Substitutions in a minibinder against a DJ-1/PfpI domain-containing protein

The target is a DJ-1/PfpI domain-containing protein from Candidatus Micrarchaeum sp.

Target sequence: MKVLVFIPPNDFKDESLEMVKMFFDRWKVENKLTSYSKKDCVGYHGATYTPDINTNRVDPSDYDGIVLIDGKGVDTYKLYEFRPLLDLIMQFNNSGKLICAIGNATKIVARANIIKGKKIAKPEEEETRRAVVLFHGVPAEEGYAISDNIATISSYESIEQAMPEVLERIGVK

Starting binder sequence: MPISDDEFRVLLRILRRAQRNLERIKEAGGDEAERHRQFRRAKRQIRILREMIARAEERRRRAQ

In silico complex, binder last:
Amino acid sequence: MKVLVFIPPNDFKDESLEMVKMFFDRWKVENKLTSYSKKDCVGYHGATYTPDINTNRVDPSDYDGIVLIDGKGVDTYKLYEFRPLLDLIMQFNNSGKLICAIGNATKIVARANIIKGKKIAKPEEEETRRAVVLFHGVPAEEGYAISDNIATISSYESIEQAMPEVLERIGVK
Amino acid sequence: MPISDDEFRVLLRILRRAQRNLERIKEAGGDEAERHRQFRRAKRQIRILREMIARAEERRRRAQ
Repeated sequence: MKVLVFIPPNDFKDESLEMVKMFFDRWKVENKLTSYSKKDCVGYHGATYTPDINTNRVDPSDYDGIVLIDGKGVDTYKLYEFRPLLDLIMQFNNSGKLICAIGNATKIVARANIIKGKKIAKPEEEETRRAVVLFHGVPAEEGYAISDNIATISSYESIEQAMPEVLERIGVK
Repeated sequence: MPISDDEFRVLLRILRRAQRNLERIKEAGGDEAERHRQFRRAKRQIRILREMIARAEERRRRAQ
């Protein structure tokens, strides 16, 4: 089991990434960090990570899914228009592989045009909520939602509740 | 309490990192205007982290 974790190049939410990494470490899930480039990525609270692989170099056949980390960098870098990422998400979706988005990273999944009719956790950001409606997602009341292969988490505060179910869904025991 | 305790550990680790970063900015040389902007941002981020920790503490208390 090998999962990609996508972070914005700047201003990703440290708390979201650190919580995800903690769960992957606890459940022994191999994971690789990816981003816009291989340059160091800096979180909103100062975490610095060097990506393992550039997103445009990813072979989707090597991975079982992707987790998209939220943050202001999603908007700054317009990651919902970053074609290599959108193409990667579409390829994972076509294979029924996990796609997990936290907070405003849900906009990226919406813009990949794969959320029609899917239950989508209601993000805190109004613009992201609007994108969910625009792309015909079905807002959920819970802090996270899983619909087929698509998992959405409203904010880092819901990762704790969501992640065990997400990991079970992809076959981690 | 396995998961809730881990949330506190994560948030506290991030806070300690933010505090170390603030100290680095105070001691750094270079462009003064940029240093002041970084300092103000770092202070704001520490305030936000403390509020997040307080909220997480509240959630744990209610779950007990």

All structures and binding effects described here are computed predictions, not measurements.

Val10→Tyr/Arg59→Lys in the starting binder is predicted to be strongly unfavorable for binding. Val10, on the binder's first helix, rests against target Glu18 and Met19, while Arg59, on its second, forms a salt bridge with target Glu157. The variant has no reliable docked position. A tyrosine ring may be too large for the valine's space, but the substitutions are not tested separately.

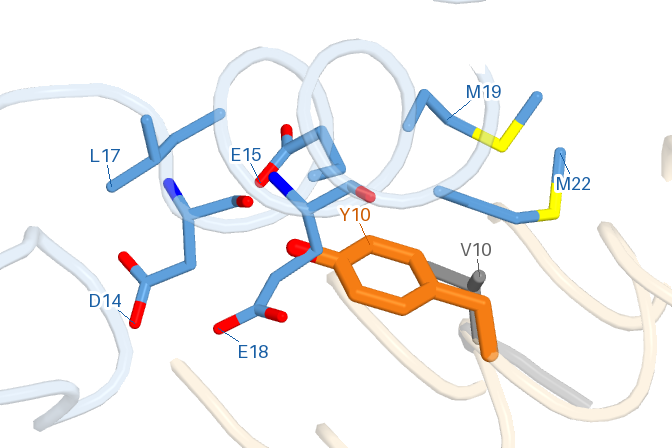
Val10→Tyr laid onto the earlier pose near target Glu18, Met19 and Met22, with the old side chain gray, the new one orange and target residues blue. Here and below, any dashes link polar atoms that lie close in one sampled model; the text goes by what most predictions agree on, which may be fewer bonds.

After Ile14→Leu, the binder is expected to lose affinity relative to the template, the best design so far. Ile14, on the first helix, lies against target Asp14, Glu15, Glu18 and His45, and with leucine the binder cannot be placed with confidence. The side chains differ only in branching, so shape probably matters here.

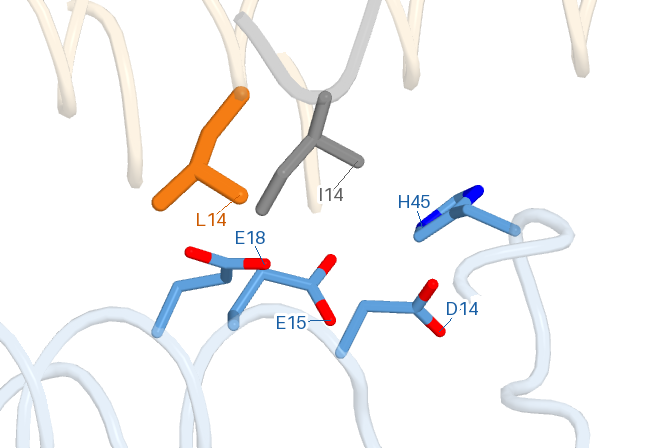
Ile14→Leu with target Asp14, Glu15, Glu18 and His45.

Ile14→Tyr probably leaves the binder holding the target far less tightly. Again no dependable pose emerges. A site that seems to disfavor even an isomer of isoleucine is unlikely to accommodate a bulky aromatic ring.

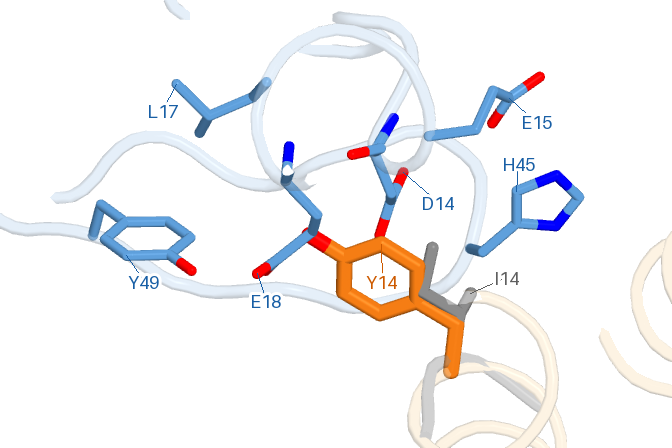
Ile14→Tyr laid onto the earlier pose near target Asp14, Glu15, Glu18 and His45.

With Ala42→Val/Arg55→Lys on the binder's second helix, the complex is predicted to be more stable. Ala42 makes no lasting contact, whereas valine reaches target loop residues Tyr44 and His45. Arg55 only grazes target Glu157, and lysine has no steady partner. The pose shifts: binder Met1 and Ile3 meet target Arg26 and binder Arg17 meets target His45, while binder Ile3 leaves target Glu160, Ile14 leaves target His45, and Arg41 loses its salt bridge to target Asp11. Nonpolar packing against the loop's rings is a plausible cause, though neither substitution is isolated. Both are carried forward.

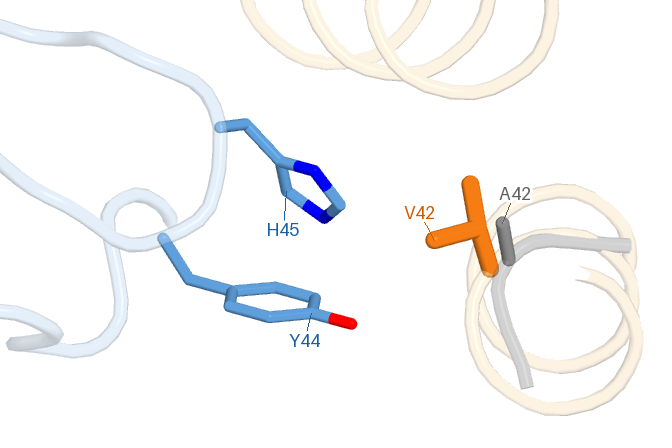
Ala42→Val with target Tyr44 and His45, the old binder laid onto the new pose.

Of the template and the Arg17→Met variant, the better predicted binder is the template. Arg17, on the first helix, forms salt bridges with target Asp14 and Glu18 and leans on target His45 and Ala47. Methionine keeps only the Ala47 contact, and the salt bridge from binder Asp6 to target Arg26 also goes. An uncharged chain is presumably a poor match for this acidic patch.

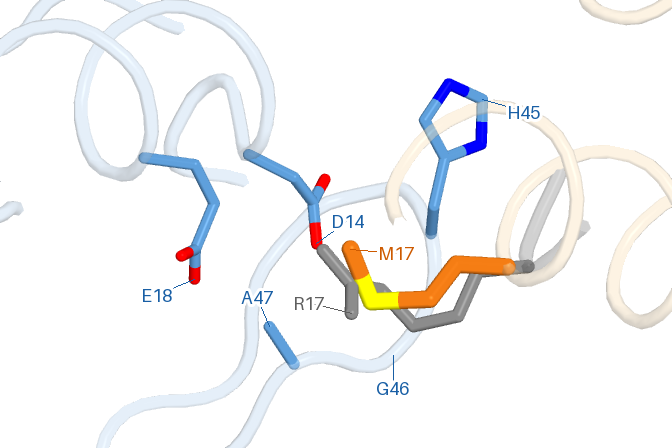
Arg17→Met with target Asp14, Glu18, His45 and Ala47.

Introduced into the template, Asn21→His produces a large predicted gain in binding. Asn21, on the first helix, hydrogen-bonds to target His45 and to the backbone of target Tyr44. Histidine preserves these bonds and also packs against both residues, so its ring seems to add surface without sacrificing polar pairing. Binder Arg24 gains a hydrogen bond to the target His45 backbone, although binder Gln45 slips off target Tyr44. This variant becomes the template.

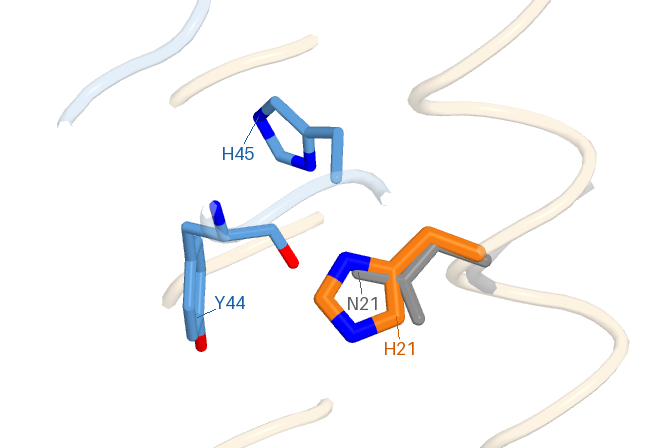
Asn21→His with target Tyr44 and His45.

The computed effect of Glu7→Lys is unfavorable for binding. Glu7, on the first helix, touches target Met19, Met22 and Glu160, despite sharing the charge of Glu160. Lysine turns that repulsion into a salt bridge but gives up Met22. Binder Ile3 gains target Trp27, while binder Leu11, Arg24 and Ile48 lose contacts with target Met19, His45 and Tyr156, respectively. These losses apparently outweigh the better charge match.

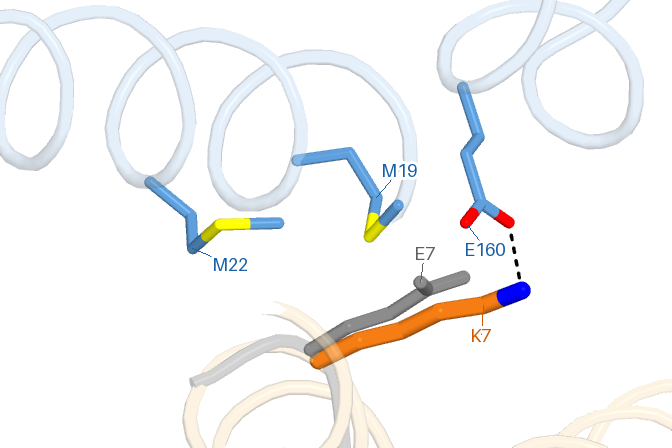
Glu7→Lys with target Met19, Met22 and Glu160.

After Ile3→Tyr, the binder shows a predicted gain in affinity over the template. Ile3, at the start of the first helix, sits against target Met22, Phe23 and Arg26. Tyrosine keeps Phe23, trades the others for target Trp27 and Glu160, and hydrogen-bonds to Glu160. A ring with a hydroxyl tip likely suits an aromatic patch bordered by an acid. The backbone of binder Pro2 also bonds to target Arg26, binder Gln45 regains target Tyr44, and binder Arg59 packs against target Glu160. Tyr3 joins the template.

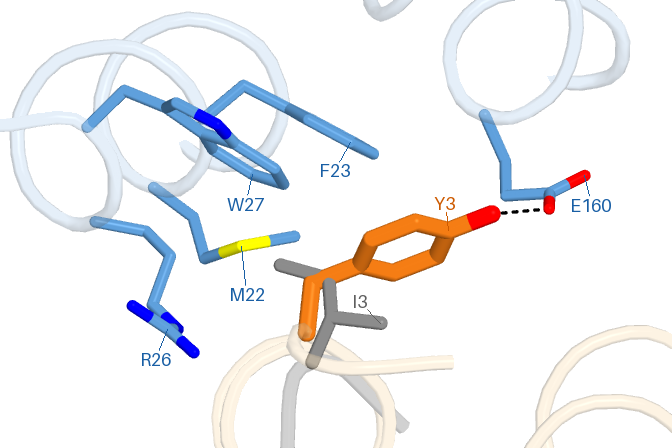
Ile3→Tyr with target Met22, Phe23, Arg26, Trp27 and Glu160.

Glu51→Arg probably leaves the binder holding the target about as tightly as before. Glu51, on the second helix, has no steady partner, and arginine forms a salt bridge with target Glu157. An exposed ion pair may gain little over the hydration it replaces. The template keeps Glu51.

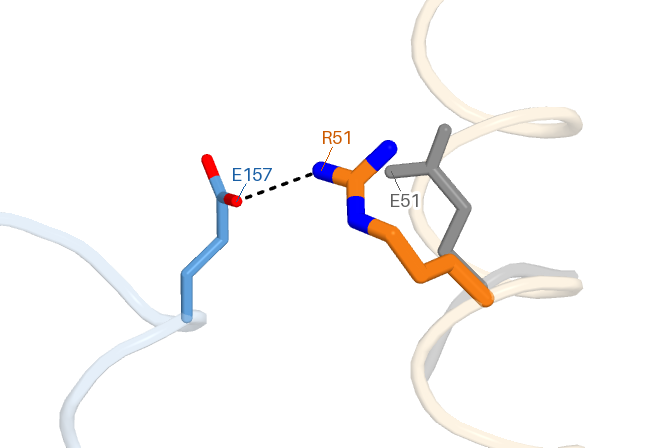
Glu51→Arg with target Glu157.

If the binder acquires Gln45→Asp, the modelled complex is about as stable as before. Gln45, on the second helix, packs against target Tyr44 and hydrogen-bonds to target His45. Aspartate keeps the His45 bond and adds one to target Tyr156, but leaves Tyr44 and brings negative charge near target Glu15. Binder Arg44 gains a salt bridge to target Glu157, while binder Tyr3 and Arg24 lose hydrogen bonds. The changes appear to cancel, and Gln45 stays.

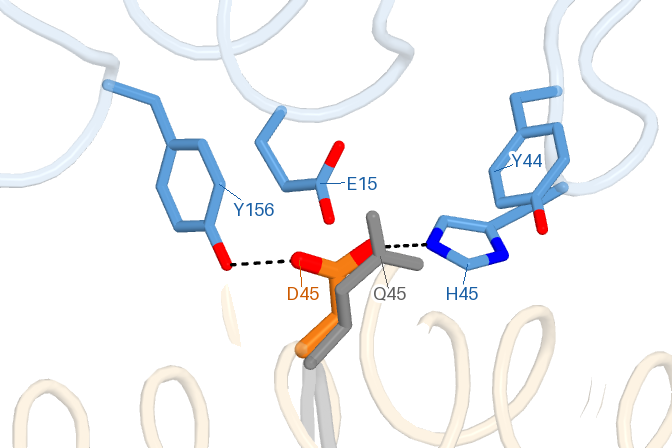
Gln45→Asp with target Glu15, Tyr44, His45 and Tyr156.

Between the template and the Lys43→Arg variant, neither is clearly the better predicted binder. Neither side chain at this second-helix position makes steady contact with the target, and the charge is conserved, so little would be expected to change. Lys43 is retained.

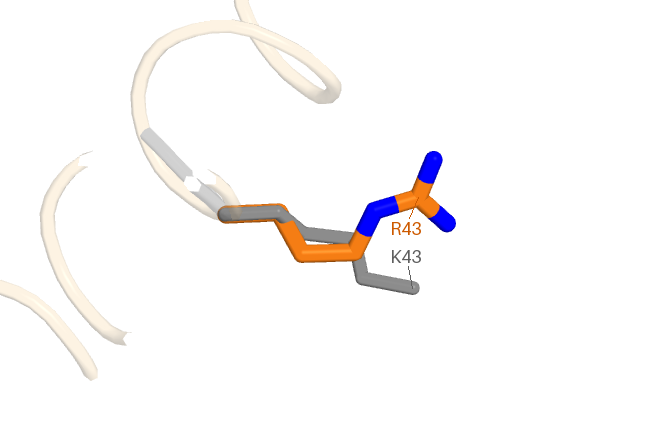
Lys43→Arg, with no target residue close enough to be drawn.

Placed in the template, Arg17→Tyr produces a large predicted loss in binding. Tyrosine covers target His45, Gly46 and Ala47 as arginine does, but cannot form the salt bridges to target Asp14 and Glu18. Binder Glu7 and Arg59 also lose packing against target Glu160, and binder Gln45 against target Tyr44. Covering the surface seems to be no substitute for pairing with its acids.

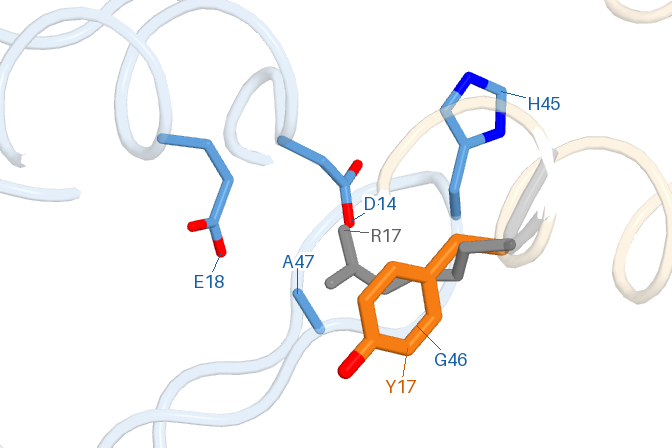
Arg17→Tyr with target Asp14, Glu18, His45, Gly46 and Ala47.

Arg17→Lys is computed to be strongly unfavorable for binding. Although still positive, lysine forms no salt bridge and merely brushes target Glu18, His45 and Ala47, and binder Gln45 again leaves target Tyr44. Together with methionine and tyrosine, this suggests that the site needs the reach and broad guanidinium group of arginine as well as its charge.

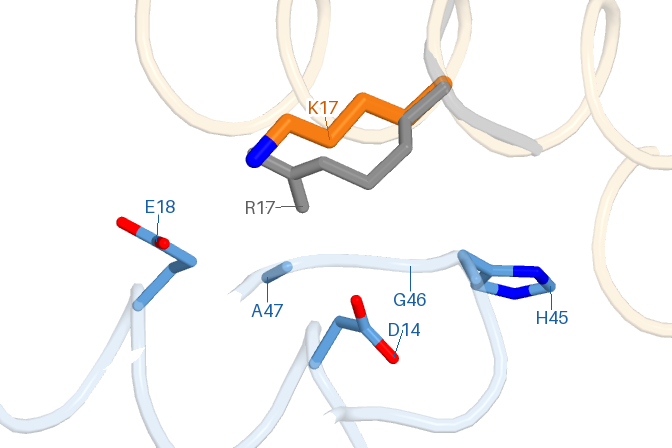
Arg17→Lys with target Asp14, Glu18, His45, Gly46 and Ala47.

After Glu7→Ala, the binder's predicted affinity falls below the template's. Alanine removes the like charge beside target Glu160 but reaches only target Met19. Binder Val10 picks up Met19, while binder Tyr3 and Arg59 lose contacts with Glu160 and binder Arg24 loses its bond to target His45. Both lysine and alanine give up target Met22, so glutamate's packing may be worth more than its repulsion costs.

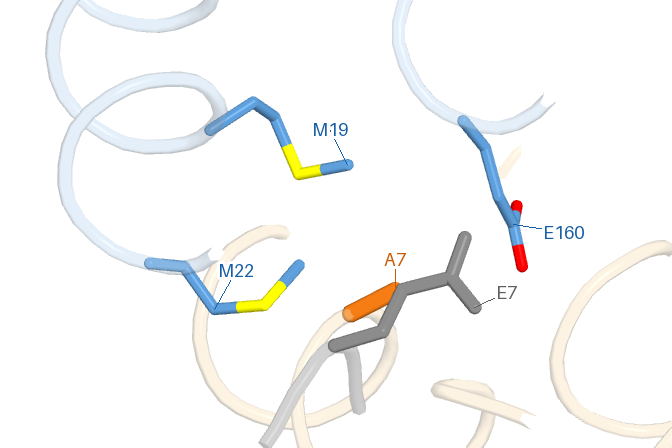
Glu7→Ala with target Met19, Met22 and Glu160.

Ile14→Arg/Ala18→Glu probably leaves the binder holding the target much less tightly. In the template's first helix, Ile14 fits against target Asp14, Glu15 and Glu18, and Ala18 against target His45. The variant yields no trustworthy pose. Arginine might seem suited to those acids, but long charged chains may crowd these close-fitting positions. The loss cannot be assigned to either substitution alone.

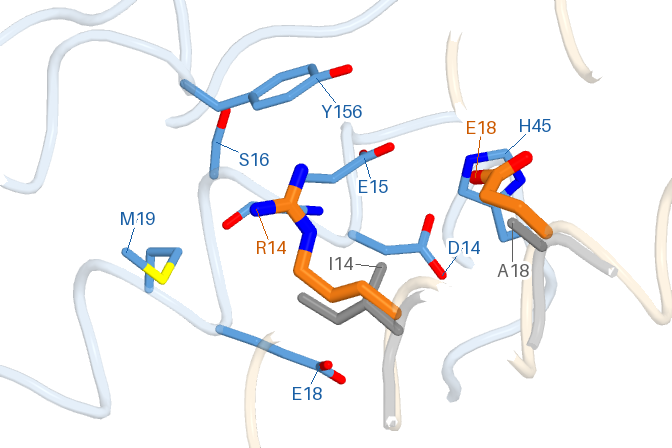
Ile14→Arg/Ala18→Glu laid onto the earlier pose near target Asp14, Glu15, Glu18 and His45.

With Arg59→Tyr in the binder, the complex is expected to be about as stable as before. Arg59, late in the second helix, now forms its salt bridge with target Glu160, whereas tyrosine has no lasting contact. The first helix trades contacts: binder Tyr3 and Leu11 gain target Met22 and Glu7 pairs with target Arg26, while binder Pro2, Tyr3 and Asp6 lose contacts with target Arg26, Trp27 and Met22, respectively. The Arg59 bridge appears dispensable, though the template keeps it.

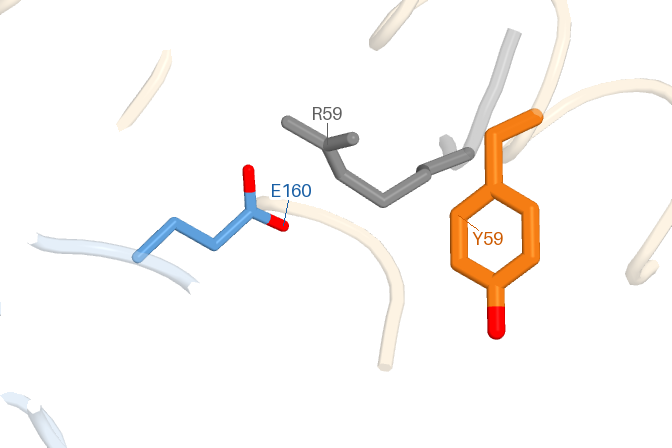
Arg59→Tyr with target Glu160.

Of the template and the Leu49→His variant, the template is by far the better predicted binder. Leu49, on the second helix, only just reaches target Glu15. Histidine packs against and hydrogen-bonds to target Glu15 and Tyr156, while binder Asp6 loses its salt bridge to target Arg26 and binder Arg59 its packing against target Glu160. The contacts do not readily explain so large a loss, though burying a polar ring may carry a cost.

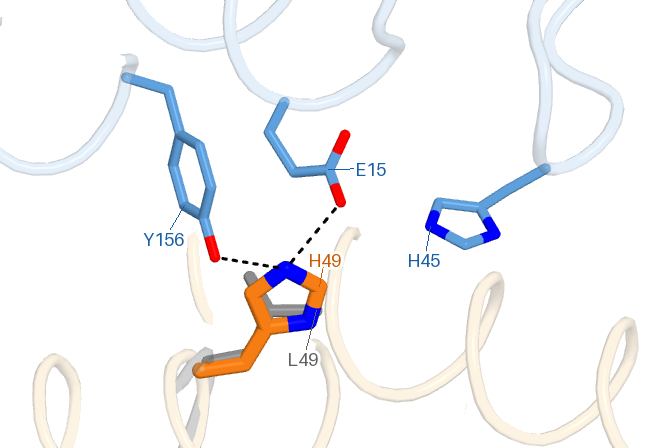
Leu49→His with target Glu15, His45 and Tyr156.

The best design is the template carrying Ile3→Tyr/Asn21→His/Ala42→Val/Arg55→Lys. It is predicted to bind far better than the starting binder, and its interface is modelled with confidence.

Final binder sequence: MPYSDDEFRVLLRILRRAQRHLERIKEAGGDEAERHRQFRRVKRQIRILREMIAKAEERRRRAQ

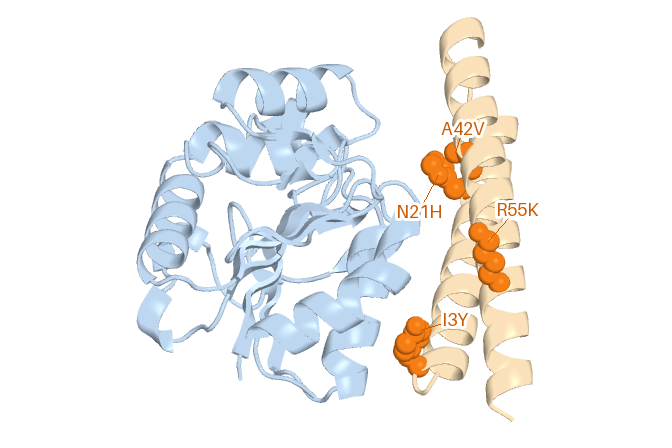
The whole final complex, with the target pale blue, the binder pale orange and the side chains that differ from the start as orange spheres.

Against this target, the predictions favor a binder whose first helix carries much of the interface. They favor arginine at binder position 17, paired with target Asp14 and Glu18, and isoleucine at 14, fitted against the same acidic stretch. At target Tyr44 and His45 they favor a ring that both packs and hydrogen-bonds, as binder His21 does, probably helped by a small nonpolar side chain such as Val42 on the second helix. Tyrosine at binder position 3 suits target Phe23, Trp27 and Glu160, and glutamate at 7 is preferred to lysine or alanine despite the nearby like charge.

The predictions disfavor replacing binder Arg17, even with lysine, reshaping or enlarging Ile14, and putting histidine in place of Leu49. Larger side chains at binder positions 10 and 18 are suspect, though tested only alongside other substitutions. Binder positions 43, 45, 51 and 59 tolerate the changes tried, and an added salt bridge to target Glu157 or Glu160 is not in itself enough to improve predicted binding.